The surface covered by the starting antibody Fv lay mainly along the N-terminal helices of its target, a bacterial RelE/ParE family toxin of a type II toxin-antitoxin system, and mixed exposed aliphatic side chains with acidic ones.

Target sequence: MRRGVVSKSPQAQLDILDAALFIAEGDPLASDRFVDALTTTFDRLATFPLIGRARPELAPGLRSFPHRTYVIFYRPTPRGVHIVRVLHGARDLPPLLEDL

Starting Fv: VH: EVQLVESGGGLVQPGGSLRLSCATSGYKSSYWLIHWVRQAPGKGLEWVASIVSRENETNYNQRFKGRFTISLDKSKRTAYLQMNSLRAEDTAVYYCASVRRYPLGYWGQGTLVTVSS VL: DIQMTQSPSSLSASVGDRVTITCRASQSINSESPGLLHWYQQKPGKAPKVLISYPKKLQSGVPSRFSGSGSGTDFTLTISSLQPEDFATYYCQHQYFPPLTFGQGTKVEIK

Modelled complex:
């Protein structure tokens, strides 16, 4: 089975780091498990790019997919997916959506 | 508390090589990101390179034409900047820095590299 | 590559003055809003310190006289009432797309 390609925007890489450090304040092992699980979810999205919800109201071609208390924003690509943002639903989304 | 300590700076002749070290501590996760940023005397800040600990993903400022290589030793929690074919214009204070809530919020004190005949 | 151009390169102002520093990106950095633009303060012999991120979010412990604004290509740092401790060089920086570049800096001197 051919695995789809995952690429990440610079902002998404910073989002993932921020989430990992936030979780690690409480439990460093939970942080590592979160990043591992997130990577698995990215691979699933690369295999099935259309399983997320279309978000044309936010940006052309943008889709979203839930991951625990976070939301992954991404775009399908010919070879997989491009991860645009990874945002916490309660902490991050309301302020950032006001700016979009 | 995240702390960064640079070392390895010094005087070197043009065409020489030098390896800088950035010892890191205080990260509670295996996922962390190190940048190298330099500042020539009397000049502004210049981004050099970055590396992500889990993926070993590297990014470089093309201005250095492959002369500089960033690397990581996860067991020592130390990032390195290998600088080859050094030139006088590479004379600068070299900082390592890390992300805190997006901007570069953690900085070392810097290590001076002087390239002079 | 995205280049950051700051203006002015230096300025001299009195305590209490309103100071404005601008930063222009060579291409838009908020196509996936908000922009990844930050402002740093650096005093002689010290490492830089973050003042503002995104470009409006004031960092903890930074006085409210500092504010940021802008989007797309044009960004502004404002000091509403300059204080003696604000002698420093100020840098903008993007983290949107490698290479991550800083503006050339703006030196603020008090008259």
């Amino acid at each position: 089975m051919r695995r789809g390609v995952v690429s990440k925007s610079p902002q998404a890489q910073l989002d993932i780091l921020d989430a990992a450090l936030f979780i690690a304040e409480g439990d460093p092992l939970a942080s590592d498990r979160f990043v591992d699980a997130l990577t698995t979810t990215f691979d699933r999205l690369a295999t099935f790019p259309l399983i997320g919800r279309a978000r044309p109201e936010l940006a052309p071609g943008l889709r979203s997919f839930p991951h625990r208390t976070y939301v992954i924003f991404y775009r399908p690509t010919p070879r997989g997916v491009h991860i645009v943002r990874v945002l916490h639903g309660a902490r991050d989304l309301p302020p950032l959506l006001e700016d979009l | 508390e995240v702390q960064l300590v640079e070392s390895g700076g010094g005087l070197v002749q043009p065409g020489g090589s030098l390896r800088l070290s950035c010892a890191t501590s205080g990260y509670k996760s295996s996922y962390w990101l190190i940048h190298w940023v330099r500042q020539a005397p009397g000049k502004g800040l210049e981004w050099v390179a970055s590396i992500v600990s889990r993926e070993n993903e590297t990014n470089y400022n093309q201005r250095f034409k492959g002369r500089f290589t960033i690397s990581l030793d996860k067991s020592k929690r130390t990032a390195y900047l290998q600088m080859n074919s050094l030139r006088a214009e590479d004379t600068a204070v070299y900082y390592c820095a890390s992300v805190r809530r997006y901007p570069l919020g953690y900085w070392g004190q810097g290590t001076l590299v002087t390239v002079s005949s | 590559d995205i280049q950051m151009t700051q203006s002015p390169s230096s300025l001299s102002a009195s305590v209490g003055d309103r100071v404005t520093i601008t930063c222009r990106a060579s291409q838009s950095i908020n196509s996936e809003s908000p922009g990844l633009l930050h402002w740093y303060q650096q005093k002689p012999g010290k490492a830089p310190k973050v003042l503002i991120s995104y470009p409006k979010k004031l960092q903890s412990g930074v006085p409210s006289r500092f504010s940021g604004s802008g989007s797309g290509t044009d960004f502004t740092l404002t000091i509403s009432s300059l204080q003696p401790e604000d002698f420093a060089t100020y840098y903008c920086q993007h983290q949107y797309f490698p290479p991550l570049t800083f503006g050339q800096g703006t030196k603020v001197e008090i008259k």

Binder residues are marked VH or VL, unmarked residues belong to the target, and numbering is sequential along each chain rather than by an antibody scheme. Initially, the VH loops rested against L14, I16, L17, A20, L21 and V35 and formed salt bridges with K8, D18, D32 and D36. The VL loops met P10, Q11, L14, R75 and L96. All structures, and all judgments of stronger, weaker or unchanged binding, came from computation rather than measurement. Each round was compared with the reference, the best design up to that point.

Round 1 combined VH S30→R with VH R101→G and gave a poorer predicted binder. In the reference, VH S30 in CDR-H1 hydrogen-bonded to D32, and VH R101 in CDR-H3 formed a salt bridge with D18. Glycine could not retain that bridge, but the variant could not be placed reliably on the target, so its contacts and the share of each mutation remained unknown.

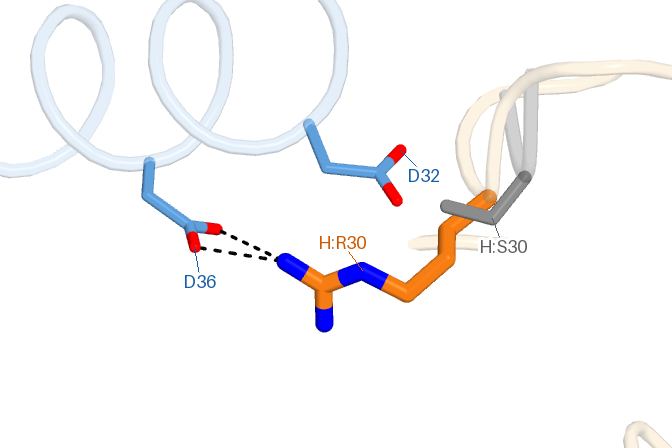
VH S30→R near target D32 and D36, with the old side chain gray, the new one orange and target residues blue. In every panel, a dashed line is a polar contact in that particular model; a bond that most other predictions lack is treated as absent in the text.

Round 2 introduced VL P98→W in CDR-L3, which was predicted to stabilize the complex. The proline had only grazed P10, whereas tryptophan lay against S9, P10 and Q13 and hydrogen-bonded to the backbone of K8. The indole, offering both a broad face and an NH donor, probably suited this stretch at the start of the helix. VH E57 also gained a salt bridge with K8, while CDR-H1 lost packing against A20, L21 and A24. The variant became the reference.

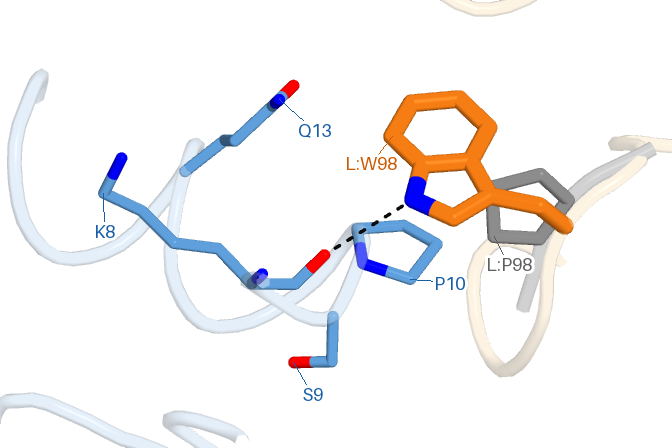
VL P98→W with target K8, S9, P10 and Q13, the old binder superimposed on the new pose.

In round 3, VH Y31→L together with the reversion VL W98→P was predicted to weaken binding. Leucine in CDR-H1 kept the tyrosine's contacts with I16 and L17 but did not reach V35, and proline gave up the tryptophan's packing and hydrogen bond. Given round 2, the reversion was a likely cause, though the effect of the leucine could not be separated. Neither mutation was kept.

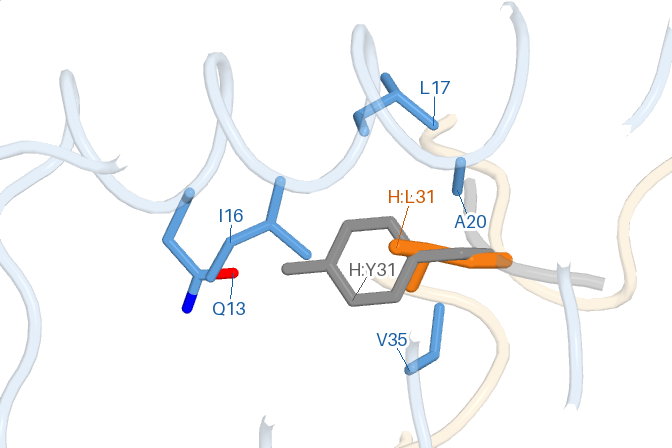
VH Y31→L with target Q13, I16, L17, A20 and V35.

Round 4 paired VH R54→F with VL Q95→N, and the variant was predicted to bind more tightly. Phenylalanine in CDR-H2 still packed against V35 but lacked the arginine's salt bridges to D32 and D36. In CDR-L3, the shorter asparagine turned marginal contacts into packing on P10 and a hydrogen bond to Q11. VL Y54 also gained a hydrogen bond to Q11, while VH R101 lost its bridge to D18. The new contacts apparently outweighed the lost ion pairs, although neither mutation could be credited alone. Both were carried forward.

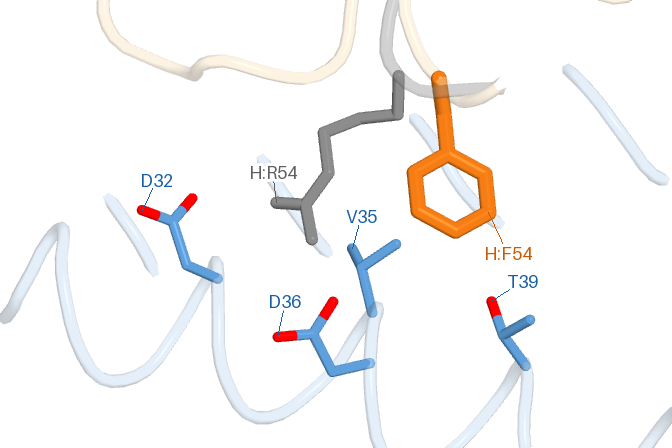
VH R54→F with target D32, V35, D36 and T39.

VL E32→F, in round 5, produced a better predicted binder. This CDR-L1 glutamate had formed a salt bridge with R75 while lying against the nonpolar L62 and V84. Phenylalanine instead settled among L58, L62, F73, R85, L87 and L96, and the adjacent VL S31 gained a backbone hydrogen bond with R85. Covering this largely hydrophobic patch with a ring was probably more favorable than holding a carboxylate against it. The mutation entered the reference.

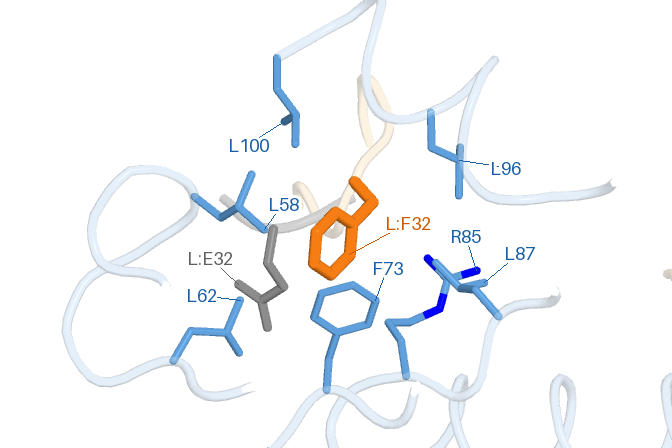
VL E32→F with target L58, L62, F73, R85, L87, L96 and L100, the old binder superimposed on the new pose.

Round 6 tested VL Y96→E, which was predicted to destabilize the complex and was discarded. Both side chains at this CDR-L3 position only skimmed S9 and P10, so direct contacts did not explain the result. Elsewhere, VL N95 gained packing on P10 and VL S31 lost its bond to R85, suggesting that the aromatic ring might have helped position the VL loops.

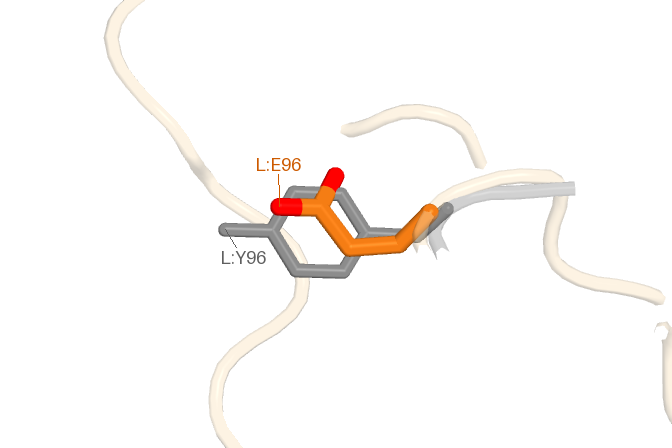
VL Y96→E, with no target residue near enough to be drawn.

In round 7, VH V99→Y left predicted binding about the same. Valine in CDR-H3 touched L14, whereas tyrosine extended to L17 and D18 as well and hydrogen-bonded to the latter. The cost of removing water from the hydroxyl and carboxylate may have offset the added contact. The reference kept valine.

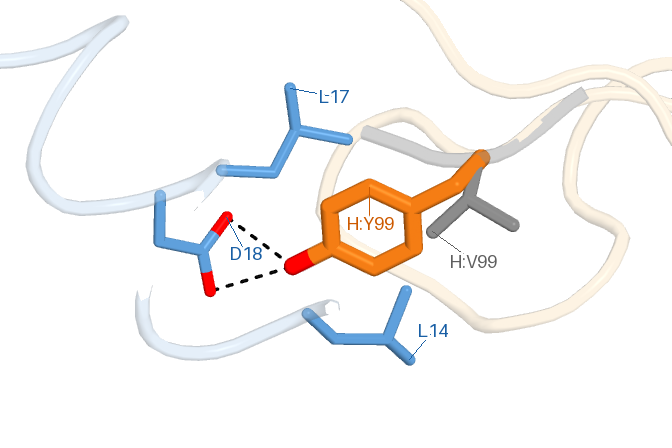
VH V99→Y with target L14, L17 and D18.

Round 8, VH L33→I, gave a comparable predicted binder and was not adopted. Leucine in CDR-H1 lay at the fringe of Q13 and L17, and isoleucine packed more definitely against Q13. Moving a branch within a side chain of equal size and similar hydrophobicity seemed to matter little here.

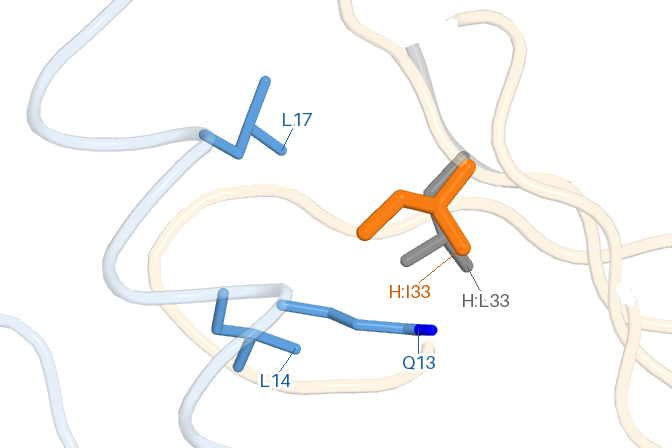
VH L33→I with target Q13, L14 and L17.

With VL W98→T in round 9, the Fv was predicted to bind far more weakly. Threonine scarcely reached P10, and both the packing against S9 and Q13 and the bond to the K8 backbone disappeared. Although threonine can donate a hydrogen bond, it was presumably too short to replace the indole. Tryptophan was retained.

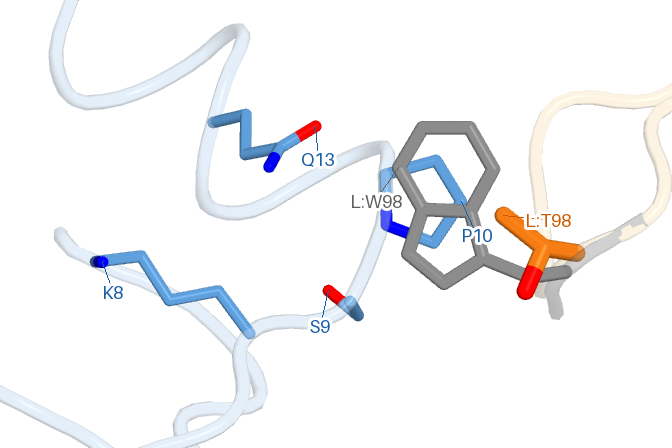
VL W98→T with target K8, S9, P10 and Q13.

Round 10 combined VH V99→Y with VL F97→Y, and the predicted stability of the complex was essentially unchanged. VH Y99 again reached beyond L14 to L17 and D18, hydrogen-bonding to the aspartate. At VL 97 in CDR-L3, either ring only brushed P10. Read alongside round 7, this suggested that the extra hydroxyl at VL 97 added little. Neither mutation was carried forward.

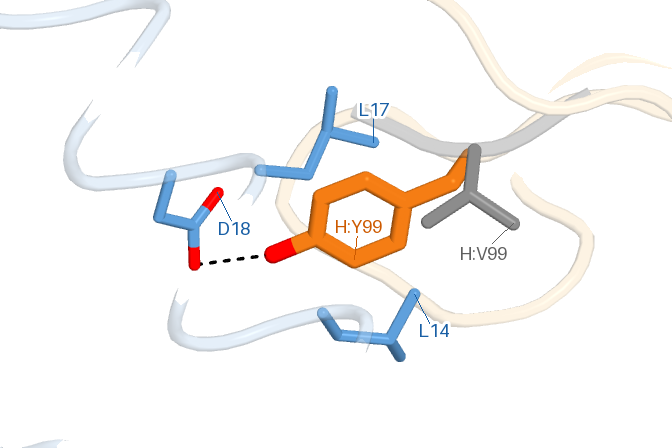
VH V99→Y in the double mutant, with target L14, L17 and D18.

Round 11 introduced VL W98→L, which was predicted to destabilize the complex severely. Leucine packed against P10 but left K8, S9 and Q13 unengaged. The Fv shifted, gaining CDR-H1 hydrogen bonds from VH S29 to S31 and from VH S30 to D32, but losing those from VH Y31 to D32, VL S31 to R85 and VL Y54 to Q11. Hydrophobicity alone thus appeared insufficient at this position, and the reference stood.

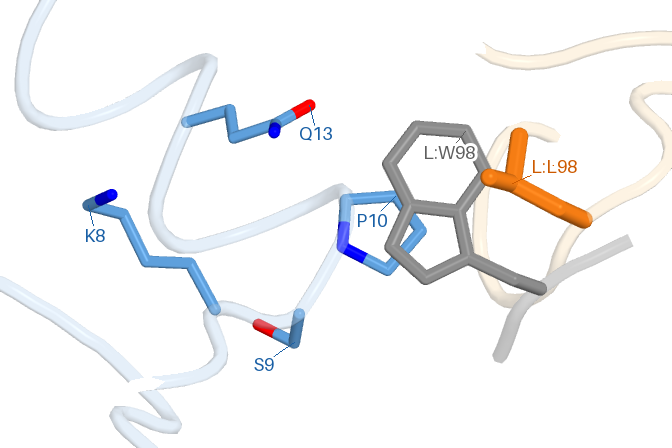
VL W98→L with target K8, S9, P10 and Q13.

VH R101→I, in round 12, was neutral for predicted binding and was not kept. The arginine had lost its salt bridge in round 4 and, like the isoleucine, made only glancing contact with D18. Its charge therefore seemed dispensable in this reference, although that need not have held in the starting design.

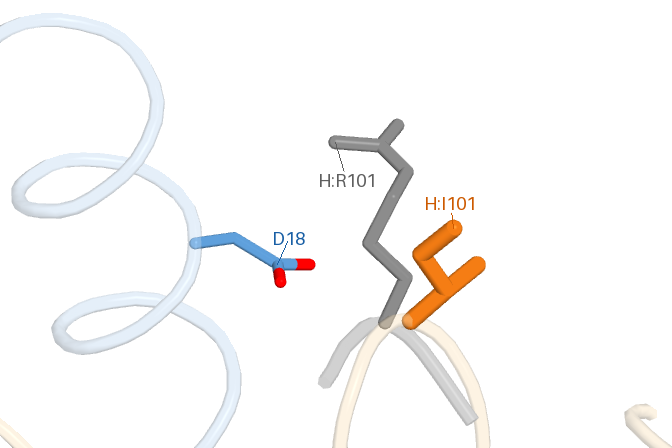
VH R101→I with target D18.

Round 13 made the mutation VL N95→L and yielded a poorer predicted binder. Asparagine had hydrogen-bonded to Q11. Leucine packed against P10 and formed a backbone-to-backbone bond with Q11, but its side chain could offer no polar partner. A small amide probably suited this site better than added nonpolar surface, and asparagine stayed.

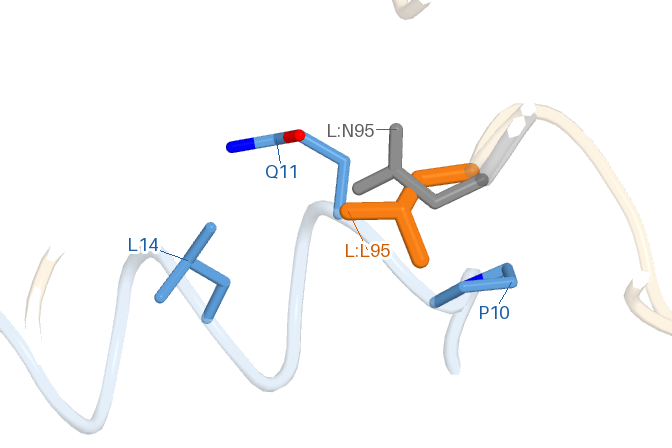
VL N95→L with target P10, Q11 and L14.

In round 14, the VL F32→L variant was predicted to bind about as tightly as the reference. Leucine preserved the contacts with L58, L62, F73 and R85 but not those with L87 and L96. Nonpolar coverage of the shared part of the patch apparently mattered more than aromaticity or reach. Phenylalanine remained in place.

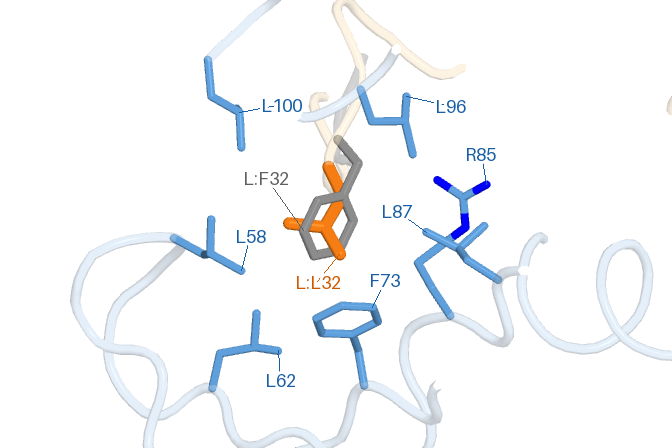
VL F32→L with target L58, L62, F73, R85, L87, L96 and L100.

Round 15 tested VL Y96→F, with no appreciable change in predicted binding. Phenylalanine, like tyrosine, sat at the margin of S9 and P10. The hydroxyl thus seemed unnecessary, and the result of round 6 more likely reflected loss of the ring or introduction of a charge. The reference was unchanged.

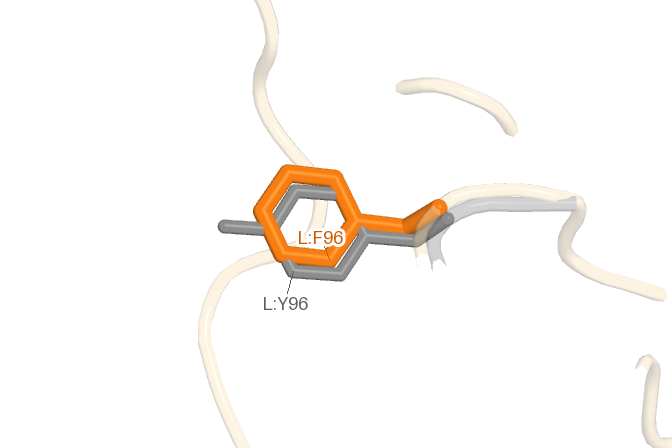
VL Y96→F, with no target residue near enough to be drawn.

Round 16 joined VH Y102→K with VL L36→Q, a pair predicted to destabilize the complex. The CDR-H3 tyrosine had no persistent target contact, whereas lysine brought a positive charge close to R85. Glutamine in CDR-L1 packed against Q11 as leucine had. R85 also exchanged its backbone hydrogen bond with VL S31 for a bond with VL S33. Charge repulsion was a plausible cause, but a cost from the more polar glutamine could not be excluded. Both mutations were dropped.

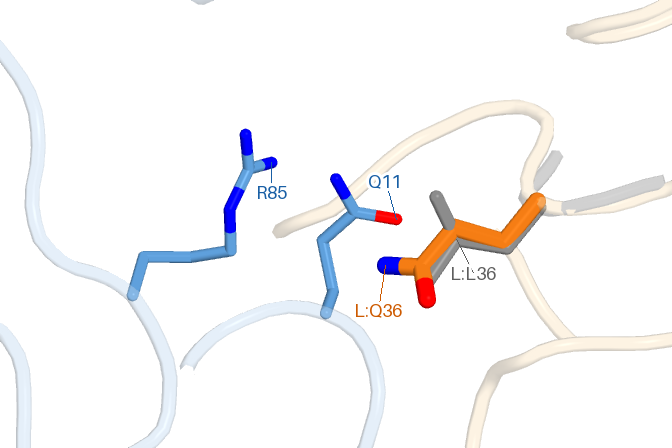
VL L36→Q with target Q11 and R85.

The best design was the reference established in round 5, carrying VH R54→F and VL E32→F, Q95→N and P98→W. It was a far better predicted binder than the starting Fv, and its interface was modelled with confidence.

Final Fv: VH: EVQLVESGGGLVQPGGSLRLSCATSGYKSSYWLIHWVRQAPGKGLEWVASIVSFENETNYNQRFKGRFTISLDKSKRTAYLQMNSLRAEDTAVYYCASVRRYPLGYWGQGTLVTVSS VL: DIQMTQSPSSLSASVGDRVTITCRASQSINSFSPGLLHWYQQKPGKAPKVLISYPKKLQSGVPSRFSGSGSGTDFTLTISSLQPEDFATYYCQHNYFWPLTFGQGTKVEIK

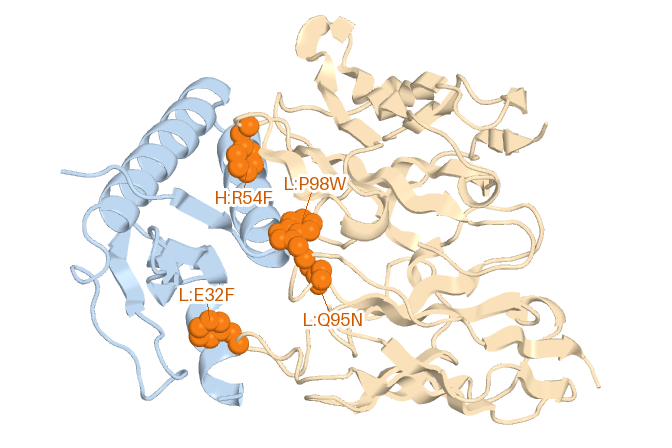
The whole final complex, with the target pale blue, the binder pale orange and the side chains that differ from the start shown as orange spheres.

Overall, the predictions favored a binder anchored by VL at two sites. At VL 98 they favored tryptophan, covering S9, P10 and Q13 and bonding to the K8 backbone, a role that proline, threonine and leucine did not fill. At VL 32 they favored a hydrophobic side chain, phenylalanine or leucine, against L58, L62 and F73. Asparagine was preferred to leucine at VL 95, where it engaged Q11 alongside VL Y54. In the final model, VH Y31 and VH F54 covered the helical face around I16, A20 and V35, although the phenylalanine was only assessed together with VL N95, and VH E57 and VH R100 paired with K8 and E25, respectively. Extra contact at VH 33 or VH 99 brought no predicted gain. The predictions argued against a smaller residue at VL 98, against glutamate at VL 32 or in place of the ring at VL 96, and, less certainly, against a positive charge near R85.